Mutating a minibinder against a bacterial CCA-adding enzyme C-terminal domain-containing protein

The target was a bacterial CCA-adding enzyme C-terminal domain-containing protein, possibly a single domain of it.

Target sequence: MRLSGDLRDYLMKLTRLHLRPIALAGEGVTDSAVRRLMREAGEDVDDLMILCRADITTKQVARQARYMANFERVEVLMADVMVRDEMRAFQSPVRGDEIMAVCGIEPGPVVGRLKTAIEEAILEGQIENTHAAALAYLHEIKDGIINAGD

Starting binder sequence: QNNRFGIDLSNAIVLVERRGLTIYKVPKEDVYLAIYRRGGKSFELAREATAEVTLISFVKEALRKLRELLQ

This is the structural model for those sequences.
Amino acid sequence: MRLSGDLRDYLMKLTRLHLRPIALAGEGVTDSAVRRLMREAGEDVDDLMILCRADITTKQVARQARYMANFERVEVLMADVMVRDEMRAFQSPVRGDEIMAVCGIEPGPVVGRLKTAIEEAILEGQIENTHAAALAYLHEIKDGIINAGD
Amino acid sequence: QNNRFGIDLSNAIVLVERRGLTIYKVPKEDVYLAIYRRGGKSFELAREATAEVTLISFVKEALRKLRELLQ
């Protein structure tokens, strides 16, 4: 039976990468090493982790507990990288420079507090994640936060 | 005591915790659980049997739900 080109490429990629998750644990796991592996695996990172876990359970019997623990540490760091990247991508619909213009204030801690208050309101579902809702909320809260100072 | 979600989290393992999102492994229930907490409120984003998903696929789904919640 002949494999399709896409299936062959997929299998070759996974074979090439399947020892990398365990090797990372032995090399001192870093964000950059994990990000590089995730980039190389691309869409196939989930299948790669499945393959690696299966390989540990069938081929590493004598050291299975240690290799599984190391694999799980790498897996958790991958999950943490994914979460951190998602959180970093979230941005307030009203930027700091716009807050300064709307409120007539200079750069400083108050601008940060206003921006954070808007972001928290969005995250709690108090307001929609739209520029219009965020701007309306800014007008509601600005005098209280500005007058509190710092 | 976490009766809103029907799972006792006192023995859960925190795998990731960032900016109100917590990913748990709950050994007694054999599940991954994703909870988002902000301002005294809690939202269950996802819950899957550990036998049905990898951690990576579970986190992808939890983050998709978080993105939906924030929109």

Every structure and binding outcome here was computed, and none was measured.

1. The first mutant combined Tyr36 to Leu with Leu55 to Ile. The binder's Tyr36, on its third strand, had touched target Leu123, while Leu55, in its helix, lay against target Glu75, Val76 and Ala79. The pair was predicted to destabilize the complex greatly, and the starting binder remained the parent. No reliable binding arrangement emerged. Isoleucine branches closer to the backbone than leucine and may have fitted poorly, although losing the tyrosine could also have mattered.

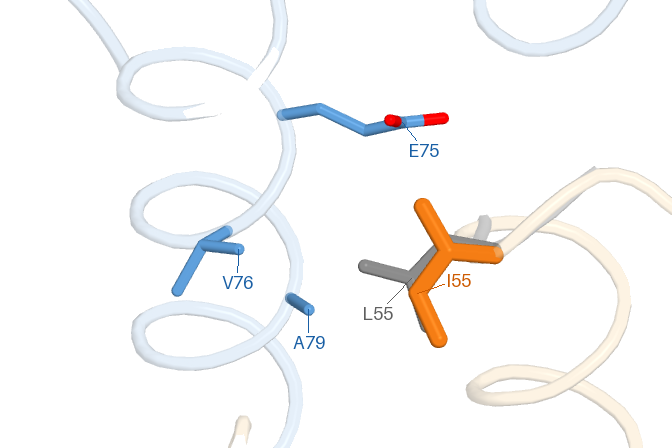
Leu55 to Ile, overlaid on the parent's pose near target Glu75, Val76 and Ala79, with the old side chain gray, the new one orange and target residues blue. Here and below, any dashes link polar atoms that lie close in one sampled model; a bond that most other predictions lack is treated as absent in the text.

2. Ile56 to Tyr and Leu63 to Asn altered the binder's helix. Ile56 had contacted target Met78 and Met82, and Leu63 target Met82, Val83 and Glu86. With both mutations, predicted binding improved, and this mutant became the parent. Tyr56 kept both methionines and also reached target Val45 and Asp46. Asn63 stayed against Glu86 and hydrogen-bonded to the backbone of Met82. Elsewhere, binder Val59 gained target Ala79, while binder Lys60 left Met82. The ring's wider reach, the new hydrogen bond or both probably helped.

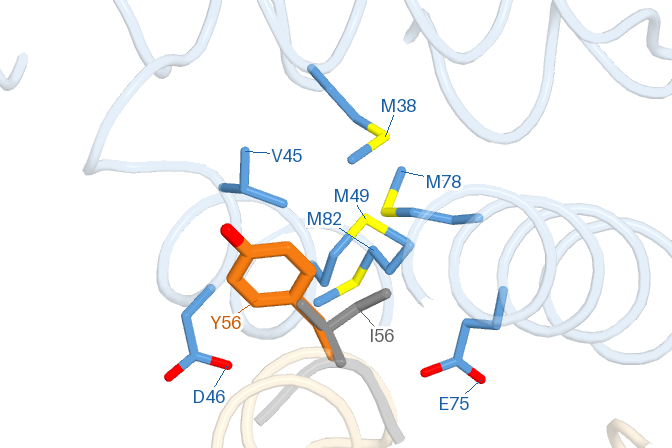
Ile56 to Tyr among target residues including Val45, Asp46, Met78 and Met82.

3. Val16 to Ile was paired with Arg67 to Gln. Val16, on the binder's first strand, had rested against target Ala79, Asp80 and Val83, and helical Arg67 had formed a salt bridge with target Glu86. The mutant fell far short of the parent in predicted binding and was discarded. Its position on the target was uncertain. Isoleucine may have crowded a snug site, and neutral glutamine could not preserve the charge pair.

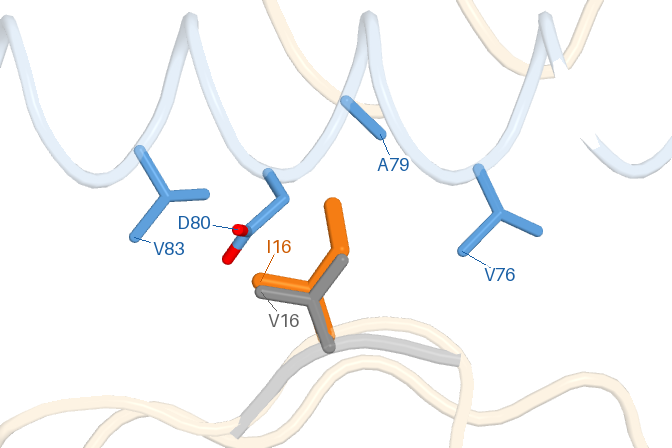
Val16 to Ile, overlaid on the parent's pose near target Ala79, Asp80 and Val83.

4. Ser57 to Phe changed a helical binder residue that had only grazed target Asp46. Against the target, this form was predicted to perform much worse, so the parent was kept. No credible complex was obtained. A bulky, nonpolar ring probably suited this acidic edge less well than a small hydroxyl group.

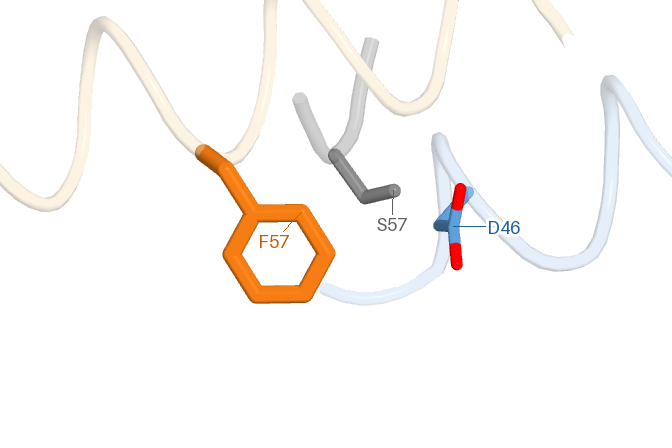
Ser57 to Phe, overlaid on the parent's pose beside target Asp46.

5. Tyr56 to Phe came with Leu66 to Met. In the binder's helix, Tyr56 had spanned target Val45, Asp46, Met78 and Met82, while Leu66 touched target Met87. The computed outcome was a strongly destabilized complex, and neither mutation was retained. The binder had no dependable placement. Though both changes were conservative, the missing hydroxyl or the more flexible methionine may have been costly.

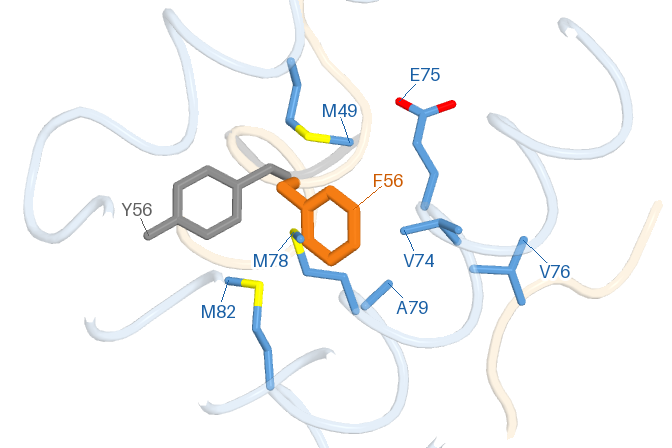
Tyr56 to Phe, overlaid on the parent's pose near target residues including Met49, Met78 and Met82.

6. Arg19 to His altered a binder loop residue that touched target Met87 and, in this parent, formed a salt bridge with target Glu120. A large loss of binding was predicted, and the parent stood. The mutant could not be docked with confidence. Histidine's ring may have sat awkwardly in the loop, but no contacts were available to test that idea.

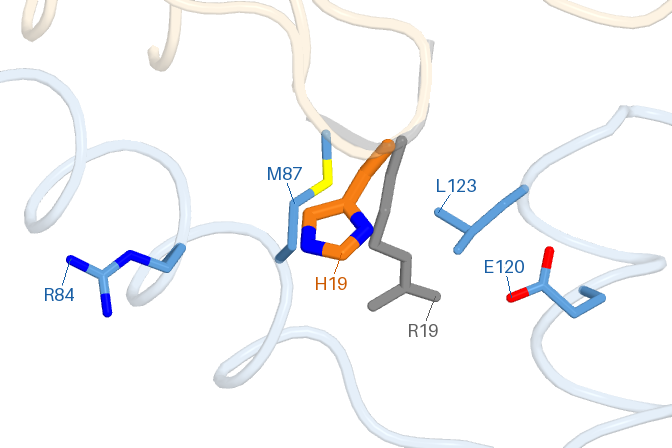
Arg19 to His, overlaid on the parent's pose near target Arg84, Met87, Glu120 and Leu123.

7. Leu55 to Val shortened the binder side chain facing target Glu75, Val76 and Ala79. The mutant was predicted to bind far more weakly than the parent and was dropped. It found no convincing pose. As with isoleucine, branching next to the backbone may have spoiled the fit, and valine also had less reach.

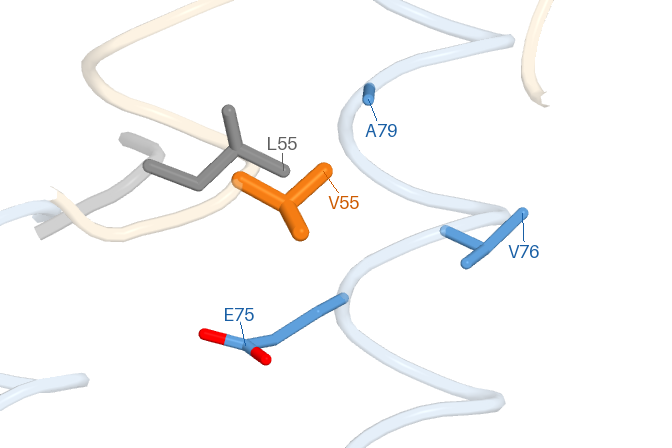
Leu55 to Val beside target Glu75, Val76 and Ala79.

8. Thr54 to Trp accompanied Leu55 to Asn. Thr54, in the loop before the binder's helix, had hydrogen-bonded to target Asp46 and touched target Ile50. Leu55 had covered target Glu75, Val76 and Ala79. This form fared much worse in the prediction, leaving the parent in place. Its binding mode was unresolved. Tryptophan removed the threonine hydroxyl and added bulk, while asparagine put a polar group against a largely nonpolar patch. Either could have been responsible.

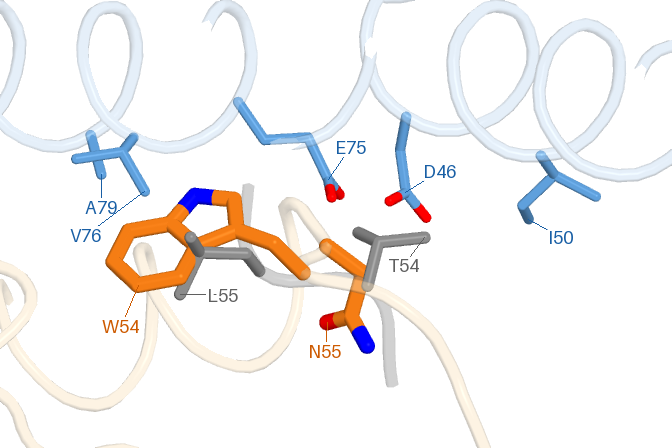
Thr54 to Trp and Leu55 to Asn, overlaid on the parent's pose near target Asp46, Ile50, Glu75, Val76 and Ala79.

9. Arg18 to Gln and Arg67 to Asn neutralized two binder charges. Arg18, on the first strand, had paired with target Asp80 and touched target Val83 and the like-charged Arg84. Arg67 had paired with target Glu86. The mutations were predicted to destabilize the complex severely and were rejected. No trustworthy structure resulted. Losing two salt bridges probably outweighed any relief from repulsion by Arg84.

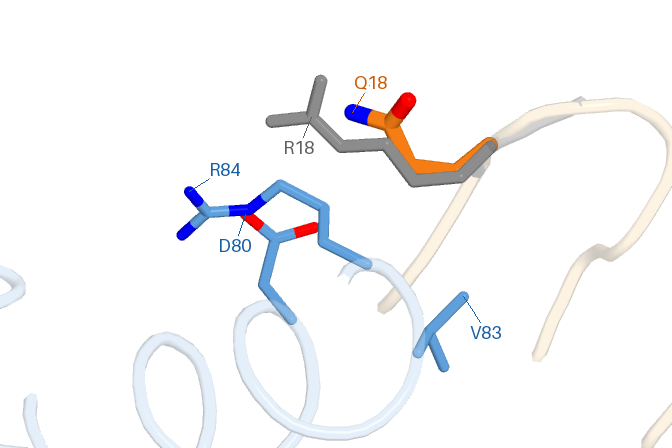
Arg18 to Gln, overlaid on the parent's pose near target Asp80, Val83 and Arg84.

10. Arg19 to Asp was combined with Asn63 to Ile. Binder Arg19 had engaged target Met87 and Glu120, while binder Asn63 had hydrogen-bonded to the target's Met82 backbone and touched Glu86. Together they brought a predicted gain in binding, and this mutant became the parent. Asp19 kept Met87 but lost the salt bridge. Ile63 gave up the hydrogen bond and lay against target Met82, Val83 and Glu86, and binder Val59 lost target Ala79. These contacts did not readily explain the gain.

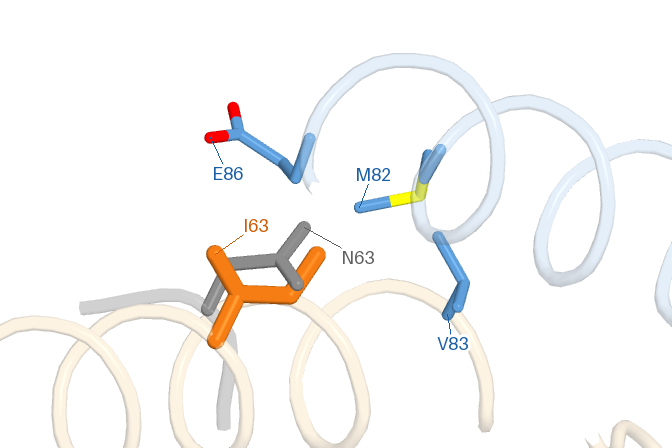
Asn63 to Ile beside target Met82, Val83 and Glu86.

11. Ala62 to Val enlarged a residue in the binder's helix that had no consistent contact with the target. The mutant was predicted to underperform the parent by a wide margin and was set aside. Val62 made no lasting target contact either, but the binder shifted position. The added bulk may have acted indirectly, by disturbing the binder's own packing.

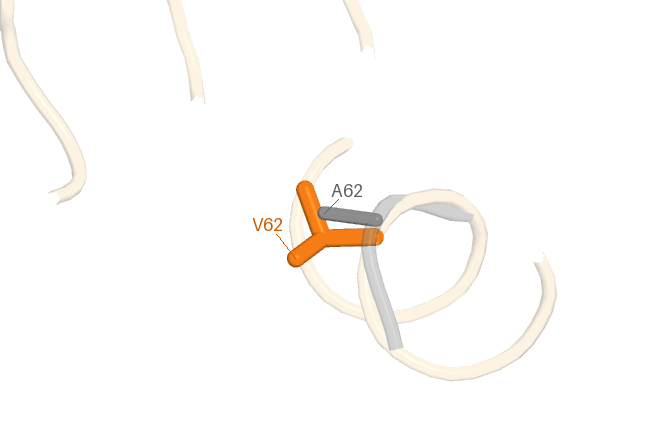
Ala62 to Val, with the parent overlaid on the mutant's pose and no target residue near enough to show.

12. Arg18 to Gln was next paired with Arg67 to Thr. Binder Arg18 had bridged to target Asp80 beside Val83 and Arg84, and binder Arg67 had bridged to target Glu86 while touching Phe90. Predicted performance was far below that of the parent, which was retained. The complex was again poorly defined. Removing both salt bridges was the likely cause, though their separate contributions remained unknown.

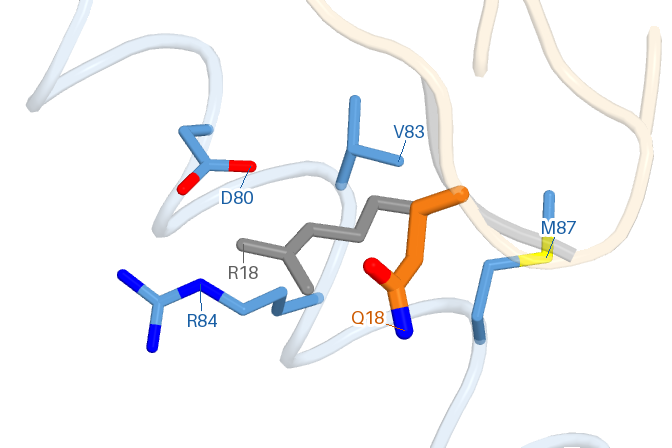
Arg18 to Gln, overlaid on the parent's pose near target Asp80, Val83, Arg84 and Met87.

13. Val16 to Ala was made alongside Tyr56 to Gln. Binder Val16 had met target Ala79, Asp80 and Val83, and binder Tyr56 had met target Val45, Asp46, Met78 and Met82. The modelled complex was greatly destabilized, so the parent carried on. No arrangement could be assigned with confidence. Both mutations removed nonpolar surface, which probably left the target's hydrophobic residues less well covered.

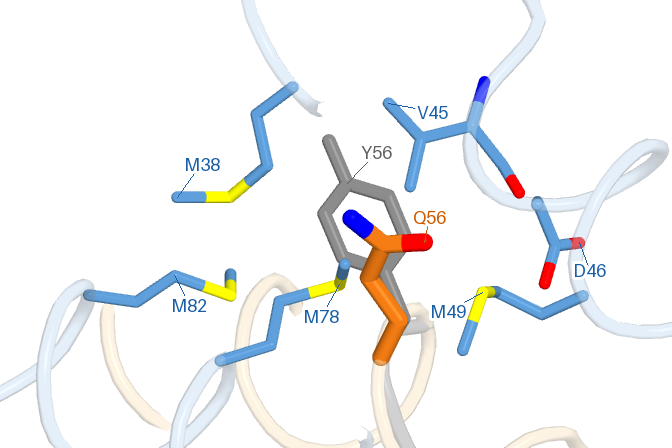
Tyr56 to Gln, overlaid on the parent's pose near target residues including Val45, Asp46, Met78 and Met82.

14. Tyr56 to Ile and Ile63 to Val made two side chains in the binder's helix smaller. Tyr56 had contacted target Val45, Asp46, Met78 and Met82, and Ile63 target Met82, Val83 and Glu86. A steep loss of binding was predicted, and the mutant was not pursued. Ile56 lost Val45 but gained target Ala79, while Val63 kept only Glu86. Binder Lys60 regained Met82, and binder Thr54 lost its hydrogen bond to Asp46. Shorter reach at either position may have loosened the helix's hold.

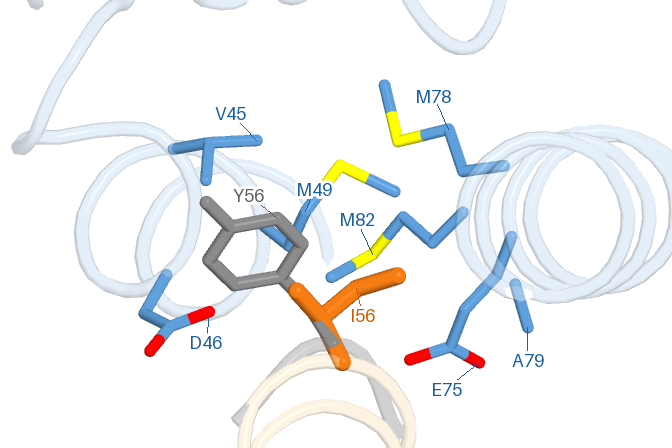
Tyr56 to Ile among target residues including Val45, Asp46, Met78, Ala79 and Met82.

15. Arg18 to Tyr was joined by Leu66 to Glu. Binder Arg18 had formed its salt bridge with target Asp80, next to Val83 and Arg84, and binder Leu66 had rested on target Met87. The mutant trailed the parent badly in predicted binding and was abandoned. Its docking was unreliable. Tyrosine could not supply the positive charge, and glutamate brought a charge to a nonpolar contact, so either may have hurt.

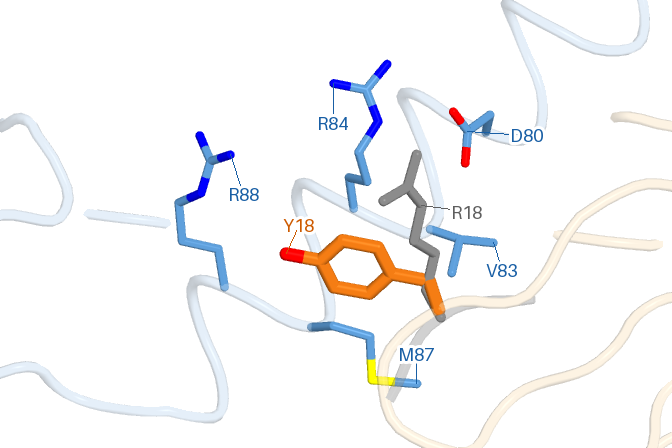
Arg18 to Tyr, overlaid on the parent's pose near target Asp80, Val83, Arg84, Met87 and Arg88.

16. Ile63 to Asn reverted the binder residue lying against target Met82, Val83 and Glu86. This form was predicted to perform better than the parent and replaced it. Asn63 restored the hydrogen bond to the Met82 backbone and still touched Glu86, and binder Val59 regained target Ala79. The hydrogen bond was probably worth more than isoleucine's nonpolar contacts. By inference, the gain in mutant 10 had come from Asp19.

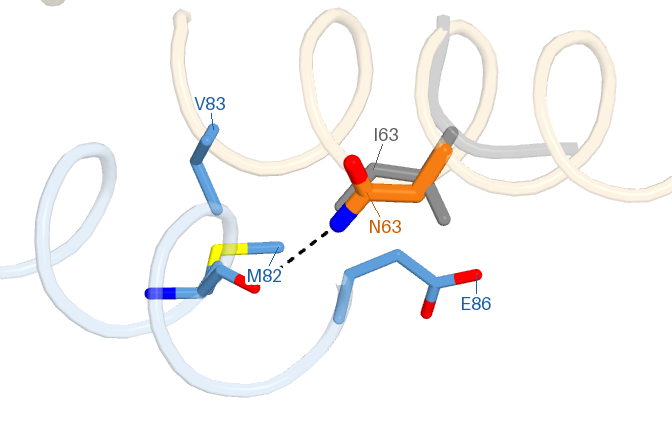
Ile63 to Asn beside target Met82, Val83 and Glu86.

Mutant 16 was the best design overall. It carried Arg19 to Asp, Ile56 to Tyr and Leu63 to Asn, had a confidently modelled interface, and was predicted to bind far better than the starting binder.

Final binder sequence: QNNRFGIDLSNAIVLVERDGLTIYKVPKEDVYLAIYRRGGKSFELAREATAEVTLYSFVKEANRKLRELLQ

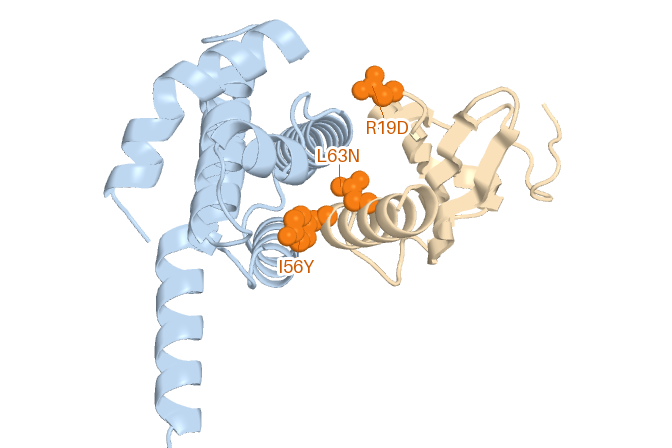
The final complex, with the target pale blue, the binder pale orange and side chains that differ from the start as orange spheres.

The predictions favored a binder that covered the target's helical face from Glu75 to Phe90 with closely fitting nonpolar side chains. Binder Val16, Leu21, Leu55 and Val59 covered target Val76, Ala79, Met82 and Val83, while binder Leu66 and Leu70 met the patch formed by target Met87 and Phe90. Tyrosine at binder position 56 reached from target Met78 and Met82 across to Val45 and Asp46, although it was never tested alone.

The favored polar partners were binder Thr54 for target Asp46, binder Asn63 for the target's Met82 backbone, and binder Arg18 and Arg67 for target Asp80 and Glu86. In the binder's loop, aspartate at position 19 was preferred to arginine and histidine, for reasons the contacts left unclear.

Single mutations in the binder argued against valine at 55, a bulky ring at 57, histidine at 19 and added bulk at 62. Paired mutations suggested, less directly, avoiding the loss of Arg18 or Arg67 and the resizing of Val16. Even conservative substitutions often carried a large predicted cost against this target.